Scientist: How does a small protein grip a stretch of loops where exposed backbone and greasy side chains lie among charged ones? That is the problem posed by this pentapeptide repeat-containing protein from an Actinomycetes bacterium.

The target is: MQEISHLEILRSGTDIWNQWVAQKPAGFSIDLRGADLAHAKLSDANLAGADLSKARLFQAAITSADLSGANLSEANLAATDMRGANLAGANLSGANLSASDLTGANLSNADLSGADLSEAQVVLANCRGAIMTEMMGYGLNLSGTDLSGADLTGTKLPMAILADCVVDIATIWPVRHTPPAGEAPVT

The starting 67-residue minibinder is: FPEQSIWKADGSSYLVQLLDNDPPEDEDDLEYVVVHTDVDGRITANIIRPAELDEYLAERGATRIDQ

Folding the sequences together gives this model.
């Protein structure tokens, strides 16, 4: 039996990919570990739950893709276009997201621990409950983003832009005098 | 500015905290997160640099209360 790799199917186009995925049973495993998807056109792709760990996605277009619950740990996502992508619950730990555009993305409950978000645009995004610990955030733009419940412990934010972010008492800031969680004012 | 201060304006409050970034070469490049709770209980945050922090708080009628 000739088995076509998941990468070969994905490279056939997102319409073909989405039709193929839609026919799979719940819990079907998408294996794209280490895949070379640099410059790939993946907008609107259904990649929910996919294993994309260590994948090369440099300069890919992934707008409005469903990456919910995907494993993107240690992936190279530098300079990607992820506007409006669904990354809810995704594992982005250690990923390179430098210079990426995550405007309007859903990052709720995502694990961004140790990620490089230098010069990324995380504008008007949903980061509720995200693990944002130990990130590199030089020049990171978080304006308008919902950071309620987000944990930014150990994150570096030099030259970052943060304007009118929504937060709550559970939001943990990377401050020199680190207050206990819950000291921020609450509604 | 201290590492932390608390300010009040007409039932709203501001918690001003210095971010723990690597030391900048220019002290004007220090960054403060300013957490504002308005009268309706909405909580927002901004990063404000030292040169703008006095004006930011003054324009909002805030006065320091934790001295």
């Amino acid at each position: 039996m000739q088995e076509i790799s998941h990468l070969e199917i994905l490279r056939s186009g997102t319409d073909i990919w989405n039709q193929w995925v839609a026919q799979k049973p719940a819990g079907f495993s998408i294996d794209l570990r280490g895949a070379d998807l640099a410059h790939a056109k993946l907008s609107d792709a259904n990649l929910a739950g996919a294993d994309l760990s260590k994948a090369r996605l440099f300069q890919a277009a992934i707008t409005s893709a469903d990456l919910s619950g995907a494993n993107l740990s240690e992936a190279n996502l530098a300079a990607t276009d992820m506007r409006g992508a669904n990354l809810a619950g995704a594992n982005l730990s250690g990923a390179n997201l430098s210079a990426s555009d995550l405007t309007g993305a859903n990052l709720s409950n995502a694990d961004l621990s140790g990620a490089d978000l230098s010069e990324a645009q995380v504008v008007l995004a949903n980061c509720r409950g995200a693990i944002m610990t130990e990130m590199m955030g030089y020049g990171l733009n978080l304006s308008g983003t919902d950071l309620s419940g987000a944990d930014l412990t150990g994150t570096k934010l030099p030259m970052a832009i943060l304007a009118d972010c929504v937060v709550d008492i559970a939001t943990i800031w990377p401050v020199r005098h680190t207050p206990p969680a819950g000291e921020a004012p609450v509604t | 500015f201290p590492e932390q201060s608390i300010w009040k304006a007409d039932g709203s409050s501001y918690l001003v905290q210095l971010l723990d970034n690597d030391p900048p070469e220019d002290e004007d490049d220090l960054e403060y997160v300013v957490v504002h709770t308005d009268v309706d209980g909405r909580i927002t945050a901004n990063i404000i640099r030292p040169a703008e922090l006095d004006e930011y708080l003054a324009e909002r009628g805030a006065t320091r209360i934790d001295q």

Colleague: It has to satisfy the backbone's hydrogen bonds while fitting around the side chains. Every structure and binding effect here comes from computation, not experiment. Mutations are in the binder, and each step is compared with the parent, the best design so far.

Scientist: Does L30S tend to improve or spoil binding?

Colleague: It is predicted to do neither. Neither leucine nor serine makes steady target contact from this loop position, so the parent stays.

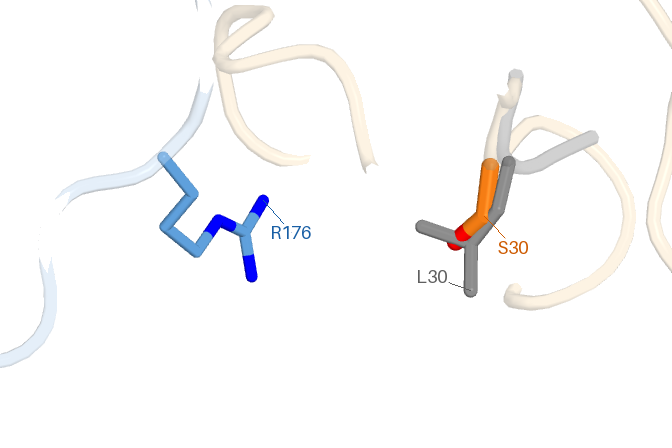
L30S near target Arg176, with the old side chain gray, the new one orange and the target blue. Here and below, any dashes link polar atoms that lie close in one sampled model; the text counts only contacts that most of the models share.

Scientist: Does L30V reduce binding?

Colleague: No, predicted binding holds. Valine makes no lasting contact either, which suggests that the interface is fairly indifferent to this side chain. The parent keeps Leu30.

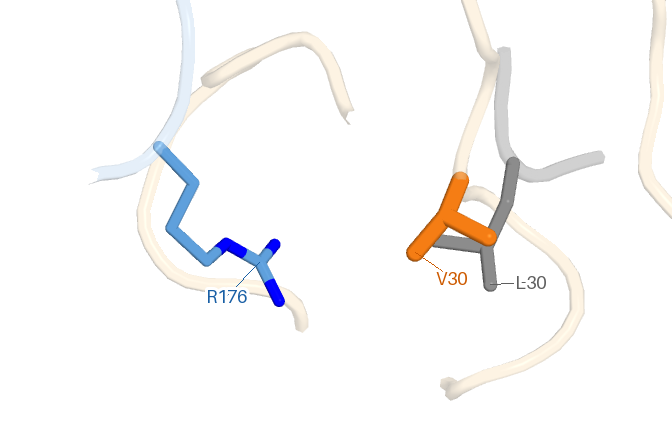
L30V, shown with target Arg176.

Scientist: Does L18F do anything to binding at all?

Colleague: Yes, it weakens it in the model. Leu18, in strand 2, rests against target Arg176 and shares a backbone hydrogen bond with it. Phenylalanine keeps both and reaches target Pro180, but the pose shifts. The ring may fit only by disturbing the wider interface, so Leu18 stays.

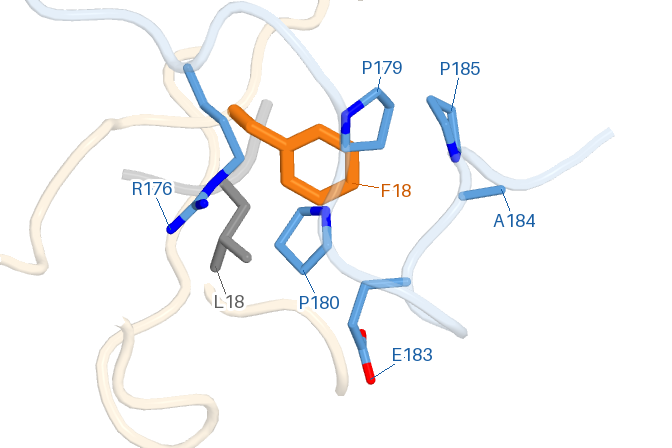
L18F with target Arg176, Pro179, Pro180 and nearby residues.

Scientist: How would you characterise the impact of V33L with R49H on the bound state?

Colleague: It is predicted to be destabilised, and the pair is dropped. In strand 3, Leu33 meets target Trp173 as valine did, but binder Val35 loses that ring. In strand 4, His49 gives up arginine's faint contact with target Met159, while binder Asp22 gains one with target Lys156. Leucine may crowd the tryptophan, though the mutations aren't separated.

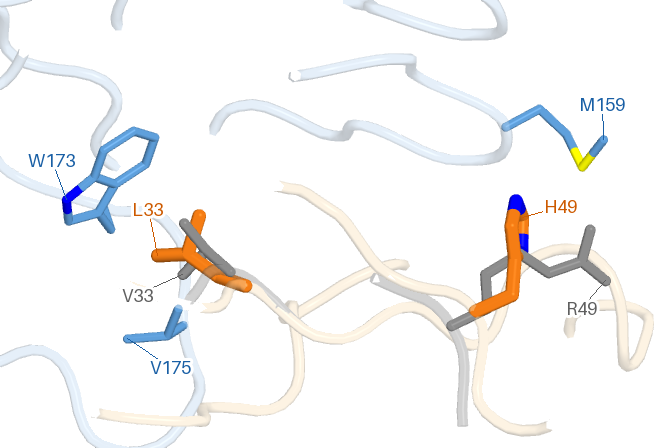
V33L and R49H with target Met159, Trp173 and Val175.

Scientist: Does N21Y with N46R tend to help or harm?

Colleague: It tends to harm predicted binding, so the parent stays. The loop residue Asn21 hydrogen-bonds to target Leu157's backbone and nestles against Leu157 and Pro158, whereas tyrosine only leans on Lys156. In strand 4, Arg46 trades asparagine's contact with target Ala163 and its bond to Asp164's backbone for a salt bridge with Asp164. That apparently doesn't compensate, but either mutation could be responsible.

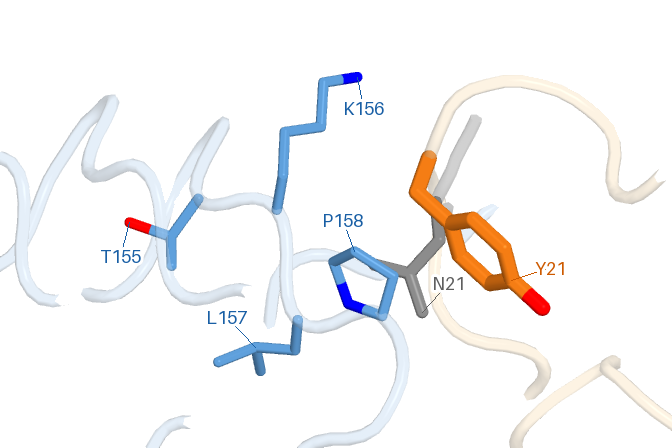
N21Y beside target Thr155, Lys156, Leu157 and Pro158.

Scientist: Does G41N with N46S reduce binding?

Colleague: No, it is expected to hold. Position 41, in strand 4, stays clear of the target. Ser46 only brushes target Leu162, Ala163 and Asp164, so Asn46's hydrogen bond seems dispensable, at least in this pairing. Neither mutation is kept.

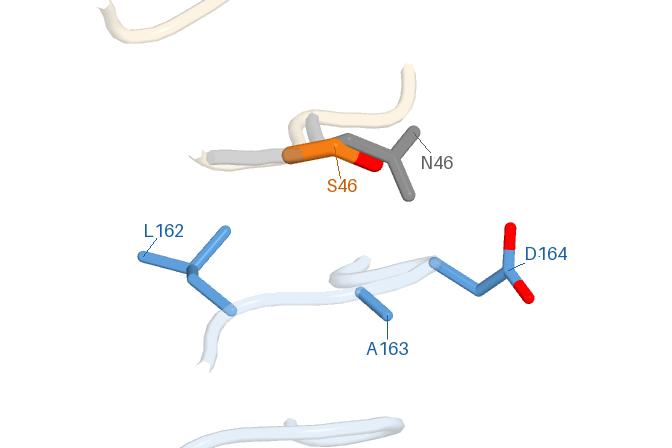
N46S beside target Leu162, Ala163 and Asp164.

Scientist: Does E31L have any effect?

Colleague: Yes, it weakens predicted binding. Glu31, in strand 3, hydrogen-bonds to target Met159's backbone, which leucine's side chain cannot do, so it settles against target Pro158. Binder Asp20 also loses its salt bridge to target Arg176, and binder Asn21 its packing with Leu157. Glu31 plausibly steadies this region, and it stays.

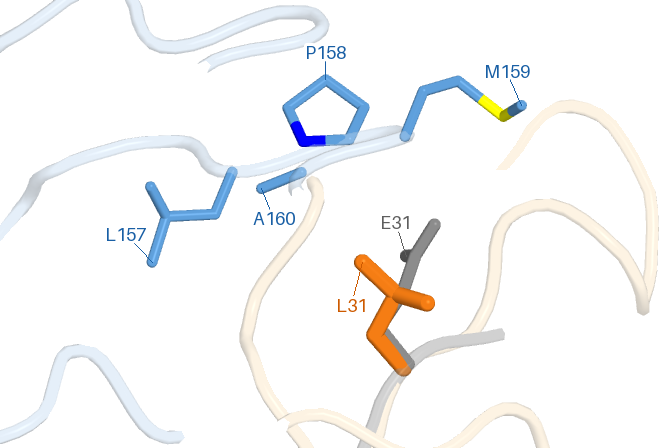
E31L with target Leu157, Pro158, Met159 and Ala160.

Scientist: What does R42D do to the bound state?

Colleague: The modelled stability is essentially unaltered. Neither residue at this strand 4 position holds a target contact, which probably explains why reversing the charge matters so little. Binder Glu3 newly touches target Thr178, but the parent stands.

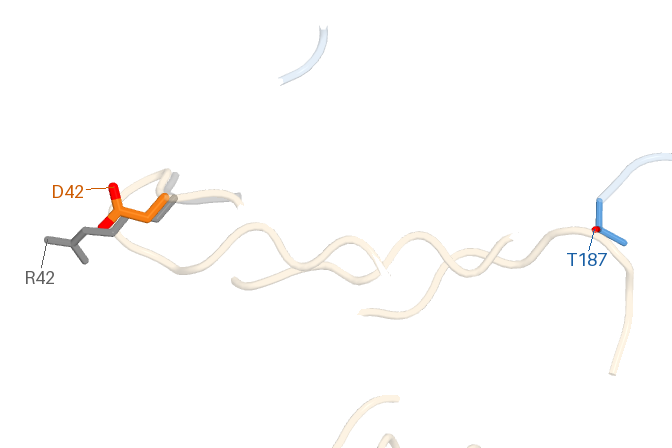
R42D, shown with target Thr187.

Scientist: Does E3D with I47L tend to improve or spoil binding?

Colleague: It tends to improve predicted binding, and this becomes the parent. In strand 4, Leu47 keeps isoleucine's packing against target Ala160 and Leu162 and its backbone bond to Leu162. In a loop, Glu3 lay against target Arg176, while the shorter aspartate only grazes Arg176 and Thr178. Binder Asp20 loses its Arg176 salt bridge and its contact with target Val175. These contacts don't explain the gain, and neither mutation can be credited alone.

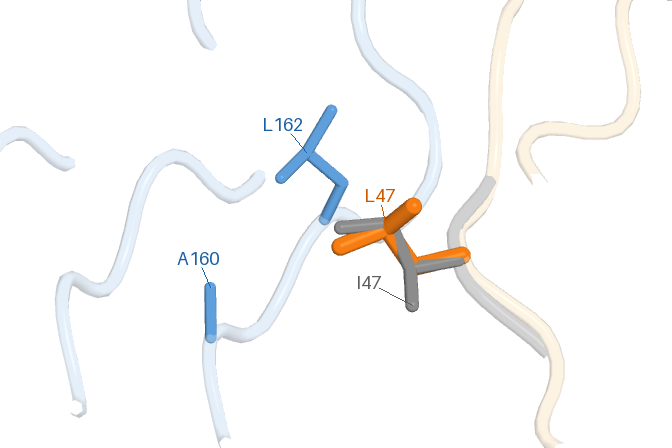
I47L with target Ala160 and Leu162.

Scientist: Does I43M reduce binding?

Colleague: No, it is predicted to increase it. Ile43, in strand 4, makes a backbone bond with target Val167 and lies against Val167 and Asp168. Methionine preserves all that and extends to target Ile169. Its longer, flexible chain probably covers more hydrophobic surface, and it joins the parent.

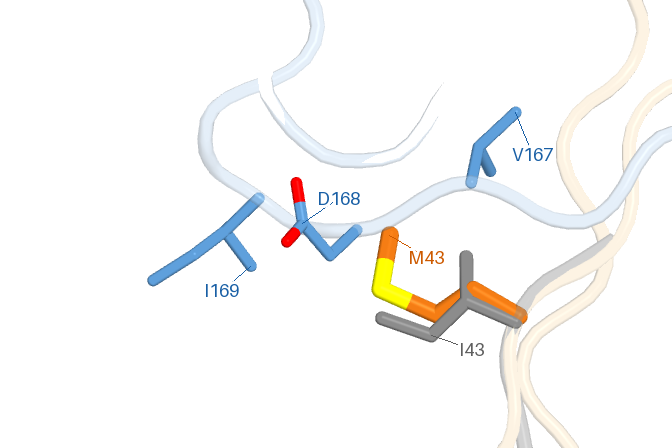
I43M with target Val167, Asp168 and Ile169.

Scientist: Does E55A do anything at all?

Colleague: Not really, it's neutral in the model. Position 55 lies in helix 1, away from the target with either side chain. The parent keeps Glu55.

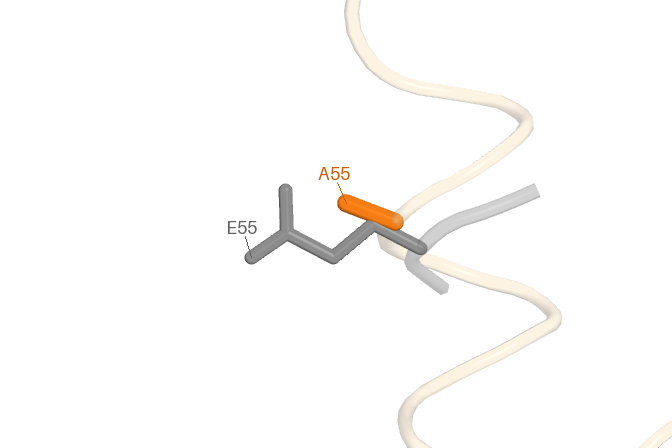
E55A, with no target residue close enough to draw.

Scientist: How does D22E with M43I affect the bound state?

Colleague: The prediction is that it destabilises it. The loop residue Asp22 has a hydrogen bond to target Lys156 involving backbone, while glutamate hardly reaches Lys156. Ile43 gives up target Ile169. Undoing the methionine's gain probably accounts for some of the loss, leaving Glu22's share uncertain. Both are set aside.

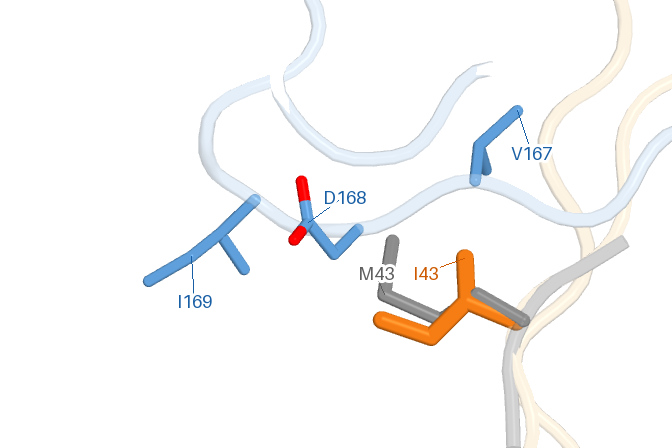
M43I with target Val167, Asp168 and Ile169.

Scientist: Is N21D likely to improve binding or spoil it?

Colleague: It seems to do neither in the prediction. Aspartate loses asparagine's contacts with target Leu157 and Pro158 and only skims Lys156, and binder Asp20 loses its hydrogen bond to Lys156. The contacts don't explain why this costs so little. Asn21 stays, though it appears replaceable.

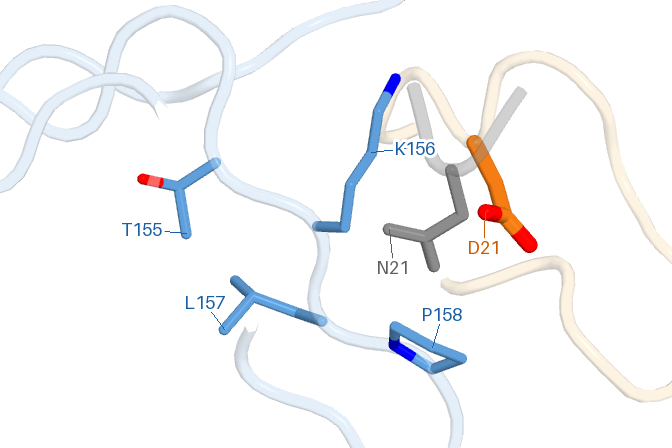
N21D beside target Thr155, Lys156, Leu157 and Pro158.

Scientist: Does V33D reduce binding?

Colleague: Yes, computed binding falls. Aspartate still touches target Trp173 and even adds a hydrogen bond to it. However, shielding a carboxylate from water is costly, and aspartate suits strands poorly. Together with the earlier leucine variant, this suggests a preference for a compact hydrophobic residue, so Val33 stays.

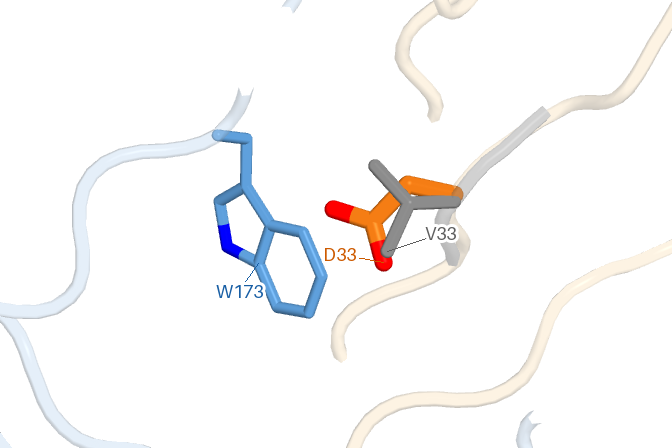
V33D against target Trp173.

Scientist: Does D28A change binding at all?

Colleague: Not really, it's predicted to be neutral. Asp28, in a loop, has only a glancing contact with target Met159, so alanine presumably gives up little by losing it. The parent is unchanged.

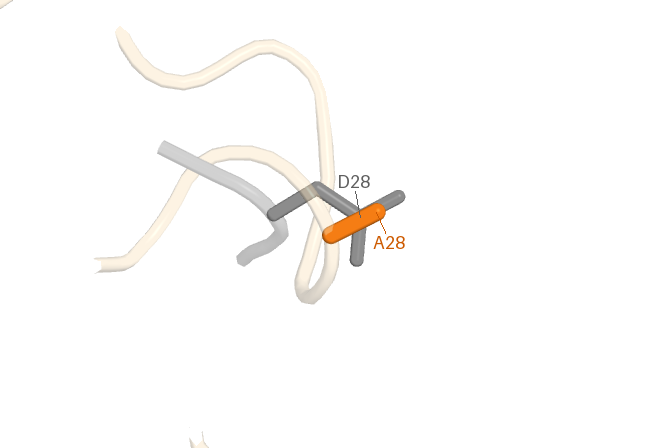
D28A, with no target residue near enough to show.

Scientist: How would you characterise the impact of M43I with A45I?

Colleague: The modelled bound state is severely destabilised, and no reliable arrangement of the complex emerges. In the parent, Met43 reaches target Ile169, while Ala45, also in strand 4, makes backbone bonds with target Asp164 and Cys165 and tucks against Val167 and Trp173. An earlier parent had Ile43 and differed only in having Ala45, which points to A45I as the main cause. A branched side chain probably can't fit where the backbones approach so closely. The pair is discarded.

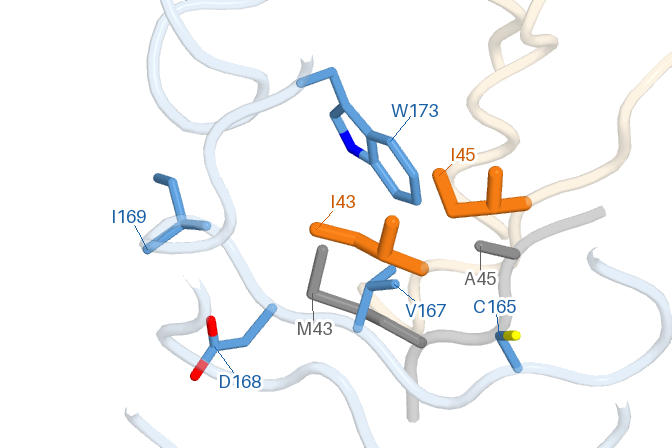
A45I and M43I with target Cys165, Val167, Asp168, Ile169 and Trp173.

Scientist: Does P50Q tend to improve or spoil binding?

Colleague: It tends to improve it in the model, and it is carried forward. Neither residue at this helix 1 position makes steady target contact, though binder Asp20 regains its contact with target Val175. The effect may be indirect, and the contacts don't establish a cause.

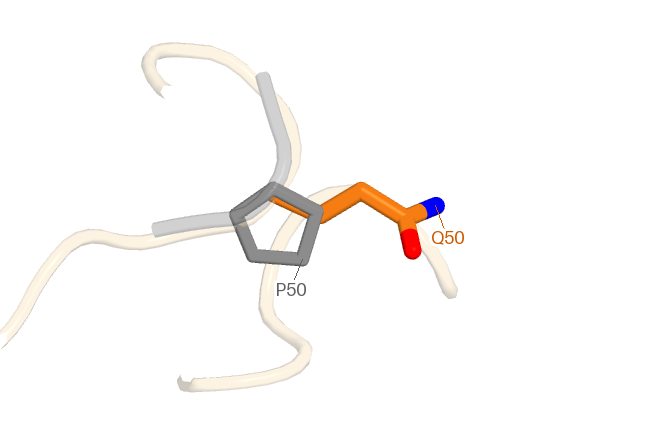
P50Q, with no target residue within drawing range.

Scientist: Which design comes out best overall?

Colleague: The one carrying E3D, I43M, I47L and P50Q. Its predicted binding is far better than the start's, and its interface is modelled with confidence.

Its sequence is: FPDQSIWKADGSSYLVQLLDNDPPEDEDDLEYVVVHTDVDGRMTANLIRQAELDEYLAERGATRIDQ

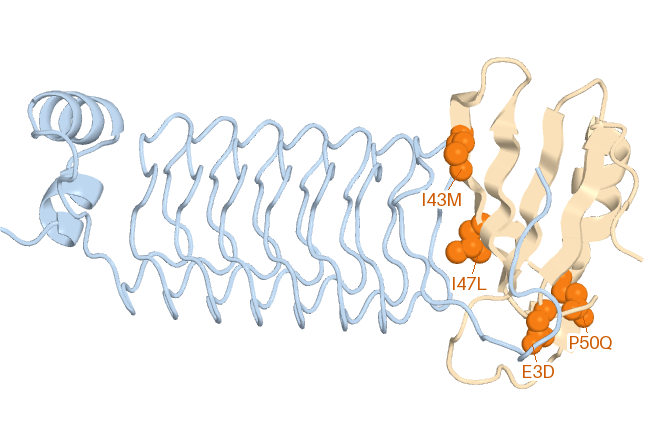
The final complex, with the target pale blue, the binder pale orange and side chains that differ from the start as orange spheres.

Scientist: So what does this target want from a binder?

Colleague: The predictions favor backbone pairing supported by closely fitted side chains. Binder positions 43, 45 and 47 hydrogen-bond along the target backbone from Leu162 to Val167. They favor a long, flexible hydrophobic residue at 43 to reach target Ile169, tiny alanine at 45, and an aliphatic residue such as leucine at 47.

Binder Leu18 and Asp20 hold the backbone at target Arg176 and Pro174, with Leu19 alongside Leu157 and Pro174. Binder Val33 and Val35 offer compact hydrophobic surfaces to target Trp173, and position 31 favors a polar group, here glutamate, that can bond to target Met159's backbone.

The predictions argue against bulk at binder position 45, an aromatic ring at 18, a carboxylate at 33 and a purely greasy side chain at 31. The substitutions at 28, 30, 42 and 55 matter little, and an added hydrogen bond or salt bridge is no guarantee of better predicted binding.